The binder covers a patch of an Amphi-Trp domain-containing protein from Planctomycetota, where a largely hydrophobic helical surface lies beside a C-terminal tail rich in proline and aspartate. All structures here are models, and every effect on binding is a prediction drawn from them rather than a measurement.

Target sequence: MTESRSHAVRLTFAEEADLEDERLRETVLAAAHGIAERTGVELERVSIDDRRLEINVKGPQILSLGLAAELRRNTDQWHRDGRGVPLWIAPDPPRDDPGSDDP

Starting nanobody (VHH) sequence: EVQLVESGGGVVQPGRSLRLSCAASGFFVSKGNMHWVRQAPGKGLEWIGNIDSGGNTEYNPSLKSLVTISRDDSTNTLYLQMNSLRAEDTAIYYCARMDNGPDPVSYWGKGTLVTVSS

A model of the two together, with the target as the first chain:
Amino acid sequence: MTESRSHAVRLTFAEEADLEDERLRETVLAAAHGIAERTGVELERVSIDDRRLEINVKGPQILSLGLAAELRRNTDQWHRDGRGVPLWIAPDPPRDDPGSDDP
Amino acid sequence: EVQLVESGGGVVQPGRSLRLSCAASGFFVSKGNMHWVRQAPGKGLEWIGNIDSGGNTEYNPSLKSLVTISRDDSTNTLYLQMNSLRAEDTAIYYCARMDNGPDPVSYWGKGTLVTVSS
């Protein structure tokens, strides 16, 4: 019997994002739920803590990462349109698989 | 800058085969975990399969007999071969890279539309 796994995905808000603004927080949380409904991704929890959005999703990890990517894209555009500054810090460059490293 | 560009989509007749391509830049396909995912109209995302850095493939059991994932490291290109196409295979097909680690990230292409119609 295989237990369904949850995966956490995190996005970090840019310093320019005013997290005291309830409308900003509400918009981001609503967008996450909207994407999950449209894509069929099973969203367990979405929360904002310590300037990070955390998304917990059941199922294949690539799908939770896809939700995060779409959320990032859509909400960053919304925030730039309304406030003229980014919502999220830039993502890190791709990392190689651990097995490709040499000790 | 990381980019993934899918191509090879279009209108095909049922029963035919189709190979989709995903051209990658900004990283090597051989050093990451590459995935294919699709979304049919009005449906949720469906994972098709992946190929890891060691060349090992894994497939959605419902699609395993119909699809093959491969890559060409010299051209930095990921492929999806689909056989015996049916109307329900109509979807936008995405390639994606998943980085491993304690806080993984993903990169997705814009997708290529495949329409299976008479």
């Amino acid at each position: 019997m295989t237990e369904s796994r949850s995966h956490a995905v995190r996005l970090t808000f840019a310093e320019e994002a005013d997290l005291e603004d309830e409308r900003l927080r509400e918009t981001v949380l609503a967008a996450a739920h909207g994407i999950a409904e449209r894509t069929g991704v099973e969203l367990e929890r979405v929360s904002i803590d310590d300037r990070r959005l955390e998304i917990n999703v059941k199922g294949p990890q690539i799908l939770s990462l896809g939700l995060a990517a779409e959320l990032r894209r859509n909400t960053d555009q919304w925030h730039r349109d309304g406030r003229g500054v980014p919502l999220w810090i830039a993502p890190d460059p791709p990392r190689d698989d651990p097995g490709s490293d040499d000790p | 800058e990381v980019q993934l560009v899918e191509s090879g989509g279009g209108v095909v007749q049922p029963g035919r085969s189709l190979r989709l391509s995903c051209a990658a830049s900004g990283f090597f396909v051989s050093k990451g975990n590459m995935h294919w995912v699709r979304q049919a109209p009005g449906k949720g995302l469906e994972w098709i399969g992946n190929i890891d850095s060691g060349g090992n493939t894994e497939y959605n059991p419902s699609l395993k007999s119909l699809v093959t994932i491969s890559r060409d490291d010299s051209t930095n290109t990921l492929y999806l071969q689909m056989n015996s196409l049916r109307a329900e295979d109509t979807a936008i097909y995405y390639c994606a890279r998943m980085d491993n680690g304690p806080d993984p990230v993903s990169y997705w292409g814009k997708g290529t539309l495949v329409t299976v119609s008479s």

Numbering runs sequentially along each chain, without an antibody scheme, and mutations always refer to the binder. At the start, binder H35, W47, A96, M98 and W108 surround target I62, while binder L45 lies against target T39 and L63. CDR3 covers target L65, and all three CDRs reach the tail. This nanobody is the first working design; each variant is made from, and compared with, the working design of the moment.

Variant 1, K31R/A96G, changes a CDR1 lysine that touches target D96 and shares a backbone hydrogen bond with target D97, and a CDR3 alanine that rests on target I62. Predicted affinity falls, and the pair is dropped. The complex cannot be modeled reliably, so neither mutation can be singled out.

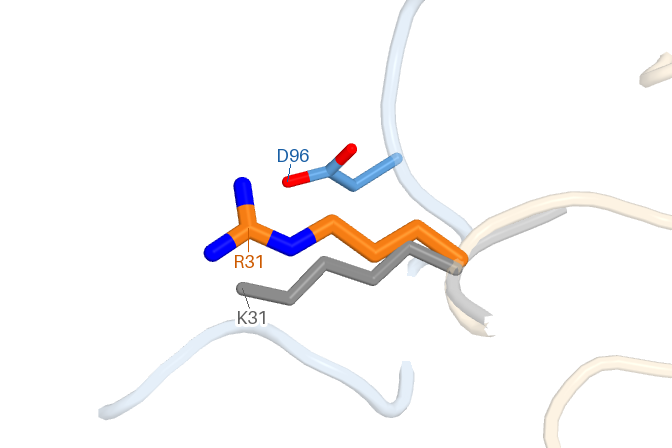
K31R near target D96, overlaid on the earlier pose, with the old side chain gray, the new one orange and target residues blue. In every panel, a dashed line is a polar contact in that particular model; the text goes by what most predictions agree on, which may be fewer bonds.

In variant 2, D103Q/Y107M, the original aspartate forms a salt bridge with target R52, and the tyrosine lies against target P94 while hydrogen bonding to the target D92 backbone. The pair is predicted to weaken binding and is set aside. No dependable binding mode emerges; losing the charge, the aromatic ring or both could be responsible.

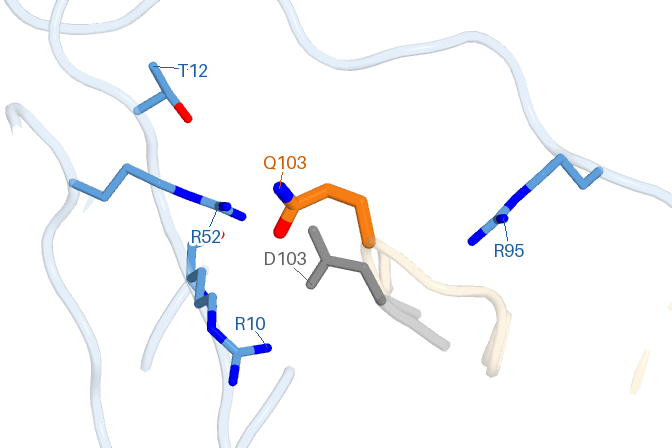
D103Q overlaid on the earlier pose, with target R10, T12, R52 and R95.

Variant 3, P104E/Y107M, combines the same tyrosine mutation with replacement of a CDR3 proline that contacts target L65. Predicted affinity falls, leaving the working design in place. The new contacts are uncertain, but glutamate would loosen the loop and bring a charge toward a hydrophobic side chain.

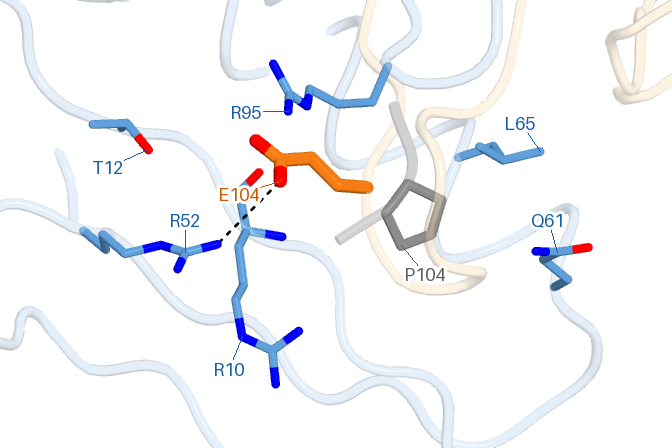
P104E with target R10, T12, R52, Q61, L65 and R95.

Variant 4, R97D/P102G, alters two CDR3 residues near target R95: the arginine hydrogen bonds to its backbone, and the proline grazes it. Binding is predicted to weaken, and neither mutation is kept. With the binder's placement unresolved, charge reversal beside an acidic tail and added loop flexibility are both plausible causes.

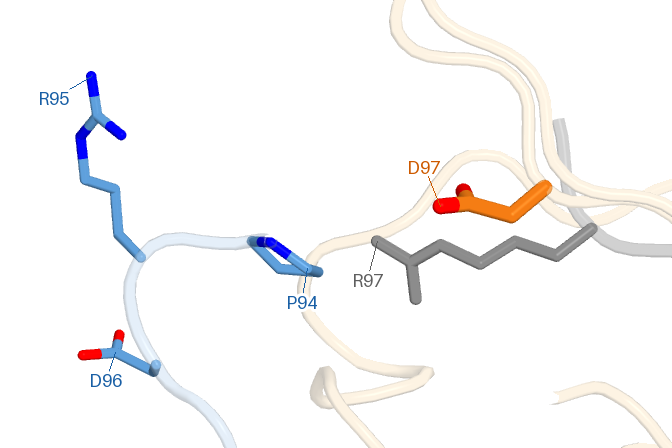
R97D with target P94, R95 and D96.

Variant 5 carries Y107R alone, replacing the tyrosine that meets target P94 and the target D92 backbone. Predicted affinity falls, so tyrosine stays. The model gives no trustworthy position for arginine. Aromatic rings often stack well on proline, and loss of that contact would fit both this result and the two variants containing Y107M.

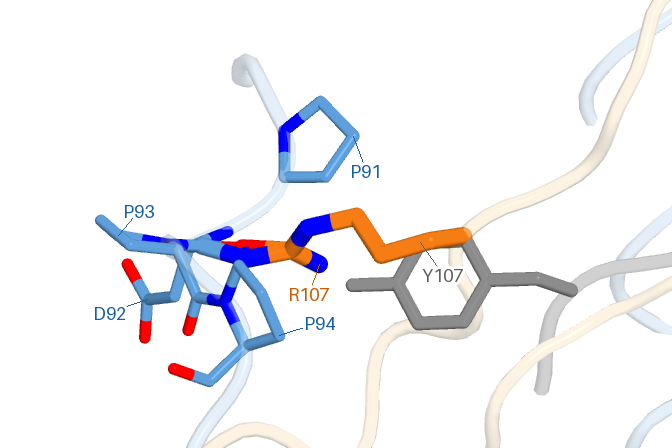
Y107R with target P91, D92, P93 and P94.

Variant 6, M98Q, replaces a CDR3 methionine lying across target Q61, I62 and L65. The mutation is predicted to strengthen binding and enters the working design. Glutamine keeps the contact with target L65 and hydrogen bonds to target Q61, although binder N100 loses its hydrogen bond to target D97. An amide of similar length probably suits this spot because it offers the helix's polar residue a partner while still covering the leucine.

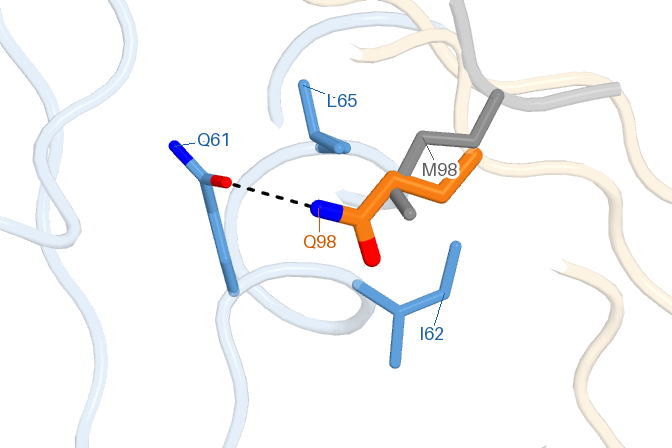
M98Q with target Q61, I62 and L65.

Variant 7, P104N/S106Y, changes two CDR3 residues that rest on target L65; the serine also hydrogen bonds to the backbone of target L65 and G66. Predicted affinity falls sharply, and the pair is discarded. No reliable complex is obtained. Tyrosine may be too large for serine's place against the helix, though removal of the proline could also contribute.

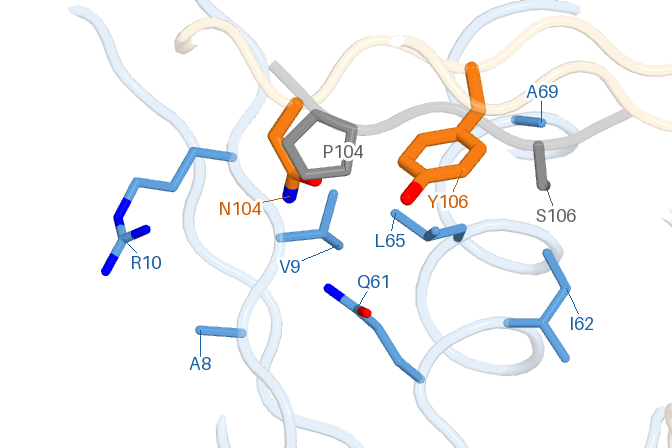
P104N/S106Y with target A8, V9, R10, Q61, I62, L65 and A69.

Variant 8, A96L, enlarges the alanine that touches target I62. This is predicted to weaken binding greatly, and alanine is retained. The leucine's contacts cannot be assigned, but several binder side chains already enclose the target isoleucine, so extra bulk probably takes up the space it needs.

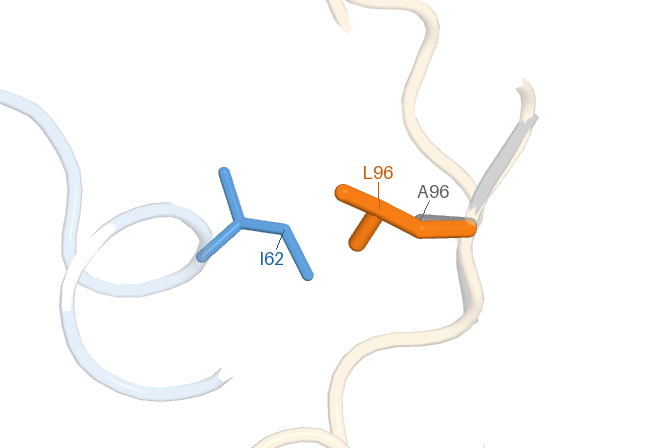
A96L overlaid on the earlier pose, with target I62.

Variant 9, F28S/A96G, removes a CDR1 ring that contacts the target's terminal P103, along with the methyl group facing target I62. A large fall in predicted affinity follows, and neither change is kept. The binding mode is uncertain. Glycine could leave a cavity beside the isoleucine, as it might in variant 1, but both variants include a second mutation.

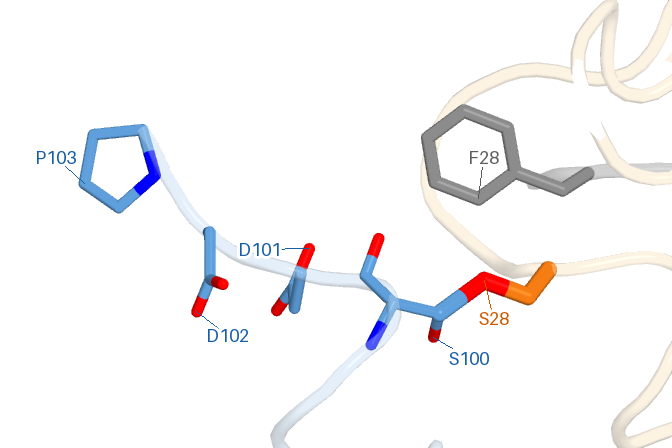
F28S with target S100, D101, D102 and P103.

Variant 10, F27E/D52N, changes one residue in CDR1 and one in CDR2, neither in consistent contact with the target. Predicted affinity rises, and both join M98Q in the working design. The binder shifts on the target, yet neither new residue gains a lasting partner, so direct contacts do not explain the result. Removing a negative charge from CDR2 might ease the approach of the acidic tail, but the two effects are not separated.

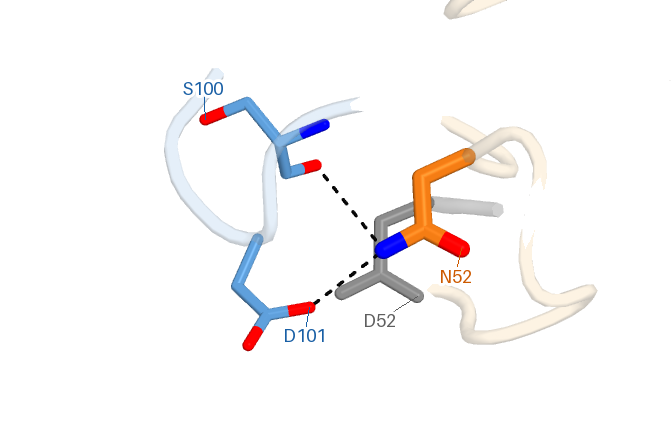
D52N with target S100 and D101.

Variant 11, H35Y/R97N, replaces a CDR1 histidine set against target I62 and an arginine that now only brushes the same residue. Binding is predicted to weaken markedly, and the working design stands. The model settles on no clear arrangement. Tyrosine may crowd the isoleucine, although loss of the arginine could matter too.

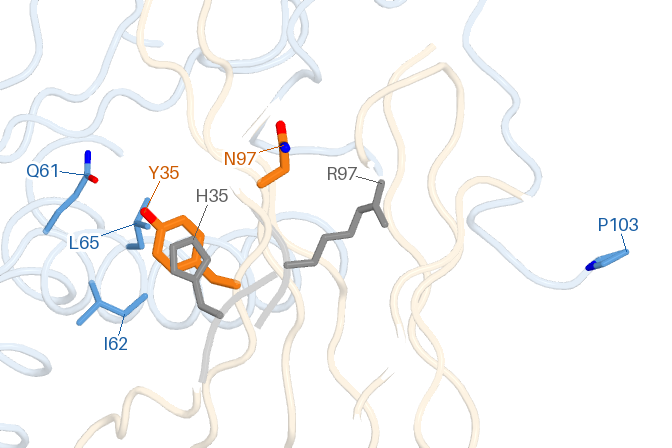
H35Y/R97N with target Q61, I62, L65 and P103.

Variant 12, F28T/N33L, alters two CDR1 residues that have no persistent target contact in the current pose. The pair is predicted to strengthen binding greatly and is carried forward. The binder repositions, with its L33 against target G99 and its T28 still without a steady partner. Binder K31 and S53 both gain backbone hydrogen bonds to target G99, and S53 also bonds to target D97. Glycine leaves the main chain accessible, so leucine may provide a nonpolar ledge that holds the tail where these bonds can form. A contribution from F28T cannot be excluded.

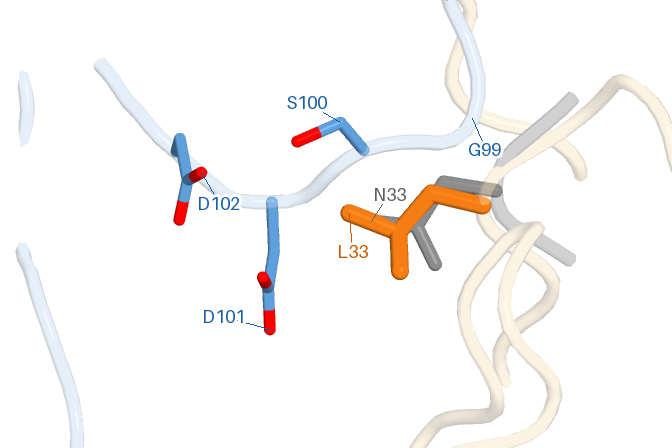
N33L with target G99, S100, D101 and D102.

Variant 13, S53P, replaces the CDR2 serine that hydrogen bonds to target D97 and G99. Predicted affinity falls steeply, so serine remains. Proline makes no stable target contact, the pose moves, and binder K31 and L33 lose their hold on target G99. Lacking both a hydroxyl and a backbone NH, proline probably dismantles the network that secures the tail. A like-charge approach between binder E58 and target D101 also disappears, evidently without compensating.

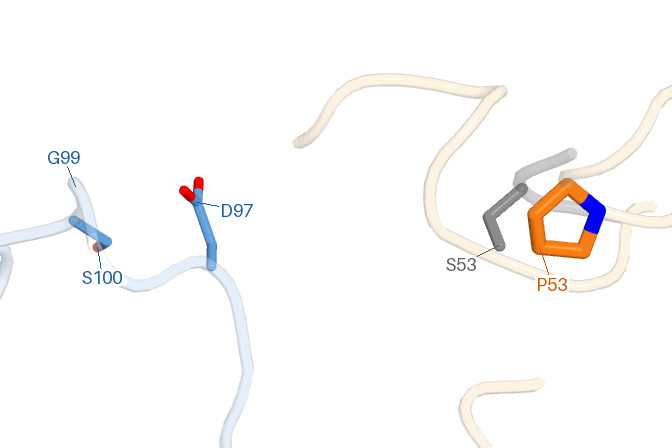
S53P with target D97, G99 and S100.

Variant 14, Y59F, removes the hydroxyl from a CDR2 tyrosine with no regular target partner. Predicted affinity is essentially unchanged, and the working design keeps tyrosine. Phenylalanine likewise stays out of steady contact, which suggests that the hydroxyl matters little to this interface.

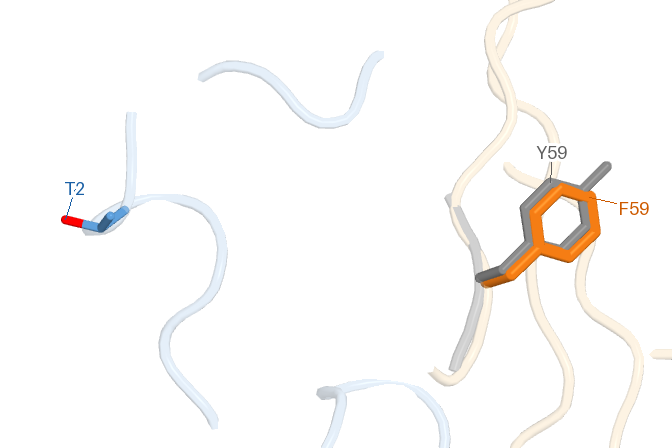
Y59F with target T2.

In variant 15, Q98I/D103M, the original glutamine bonds to target Q61 and touches target L65. The aspartate now lies against target P91 and D92, hydrogen bonding to the latter's backbone despite their shared charge. The pair is predicted to weaken binding substantially and is not adopted. No credible pose is found, but the loss of two hydrogen-bonding side chains may outweigh any relief of repulsion.

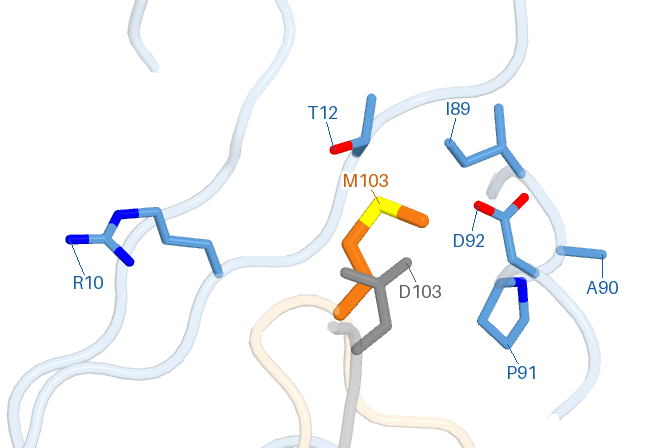
D103M with target R10, T12, I89, A90, P91 and D92.

Variant 16, N52H/Q98L, changes that same glutamine and a CDR2 asparagine in glancing contact with target G99 and D101. Predicted affinity falls a long way, and both mutations are dropped. Histidine finds no steady partner, while leucine touches target Q61 and L65 but cannot supply the hydrogen bond. Binder L33, L45 and N100 also lose contacts with target G99, V41 and S100, respectively. The methionine, isoleucine and leucine results all fit a preference for a polar group at binder position 98, although histidine may independently disturb the tail.

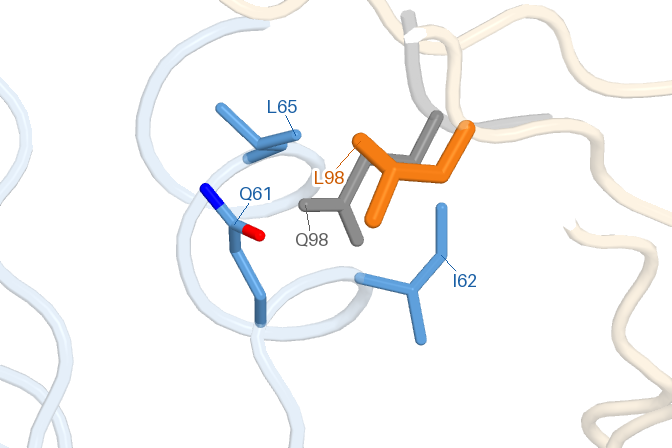
Q98L with target Q61, I62 and L65.

Variant 17, H35L/S106F, replaces the histidine beside target I62 and the serine that touches target L65 and bonds to its backbone. Binding is predicted to weaken severely, and the pair is rejected. The geometry of the complex remains undetermined. As in variant 7, an aromatic ring at binder position 106 may not fit against the helix, but the histidine mutation confounds that reading.

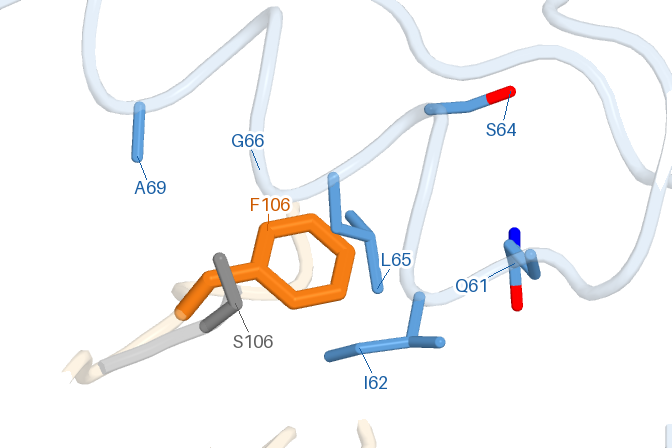
S106F overlaid on the earlier pose, with target Q61, I62, S64, L65, G66 and A69.

Variant 18, G32K, adds a long, charged side chain to a CDR1 position that just reaches target G99. Predicted affinity falls, and glycine is kept. Lysine only skims target P94, while binder K31, L33 and S53 each lose an interaction with target G99. Glycine's small size or backbone freedom probably lets the loop cradle the tail, a benefit that added positive charge does not replace.

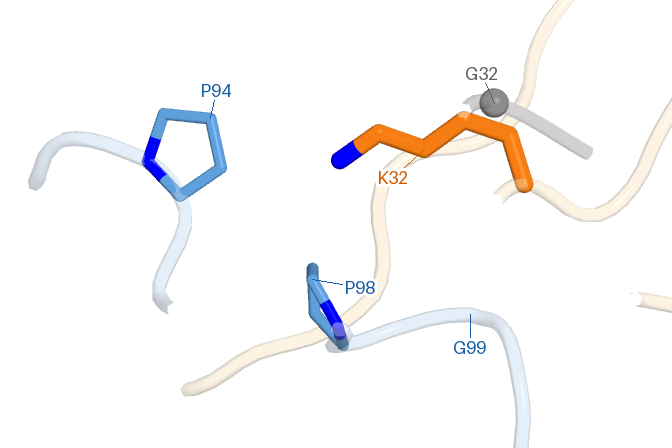
G32K with target P94, P98 and G99.

The best design overall is variant 12, which carries F27E/F28T/N33L/D52N/M98Q. Its predicted affinity is far above that of the starting nanobody, and its interface is modeled with confidence.

Final sequence: EVQLVESGGGVVQPGRSLRLSCAASGETVSKGLMHWVRQAPGKGLEWIGNINSGGNTEYNPSLKSLVTISRDDSTNTLYLQMNSLRAEDTAIYYCARQDNGPDPVSYWGKGTLVTVSS

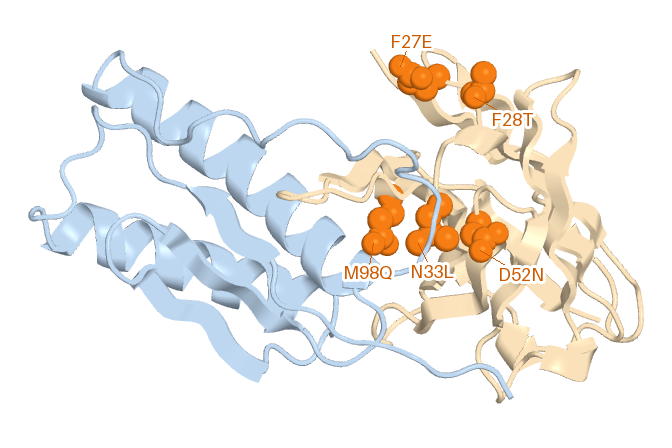
The final complex, with the target pale blue, the binder pale orange and the side chains that differ from the start as orange spheres.

On the helical surface, the predictions favor a close fit around target I62, supplied by binder H35, W108 and a small residue, alanine, at position 96. Framework L45 and W47 extend this surface to target T39, V41, L63 and P60, though neither is varied here. Binder position 98 does best with glutamine, which hydrogen bonds to target Q61 while covering target L65 alongside the compact binder residues P104 and S106.

Along the tail, the predictions favor backbone recognition centered on target G99. The preferred binder has glycine at 32, leucine at 33 and serine at 53, with K31 contributing its main chain. Neutral asparagine at 52 accompanies a predicted gain, though only in a pair. Binder D99, N100, P102, D103 and V105 follow the tail from target P91 to S100.

Single mutations argue against leucine's bulk at binder position 96, proline at 53, lysine at 32 and, in the starting pose, arginine at 107. Paired mutations argue less directly against aromatic rings at 106, aliphatic residues at 98 and replacement of H35 or P104. Despite the tail's acidity, the models favor snug packing and well-placed hydrogen bonds over the added positive charges tried here.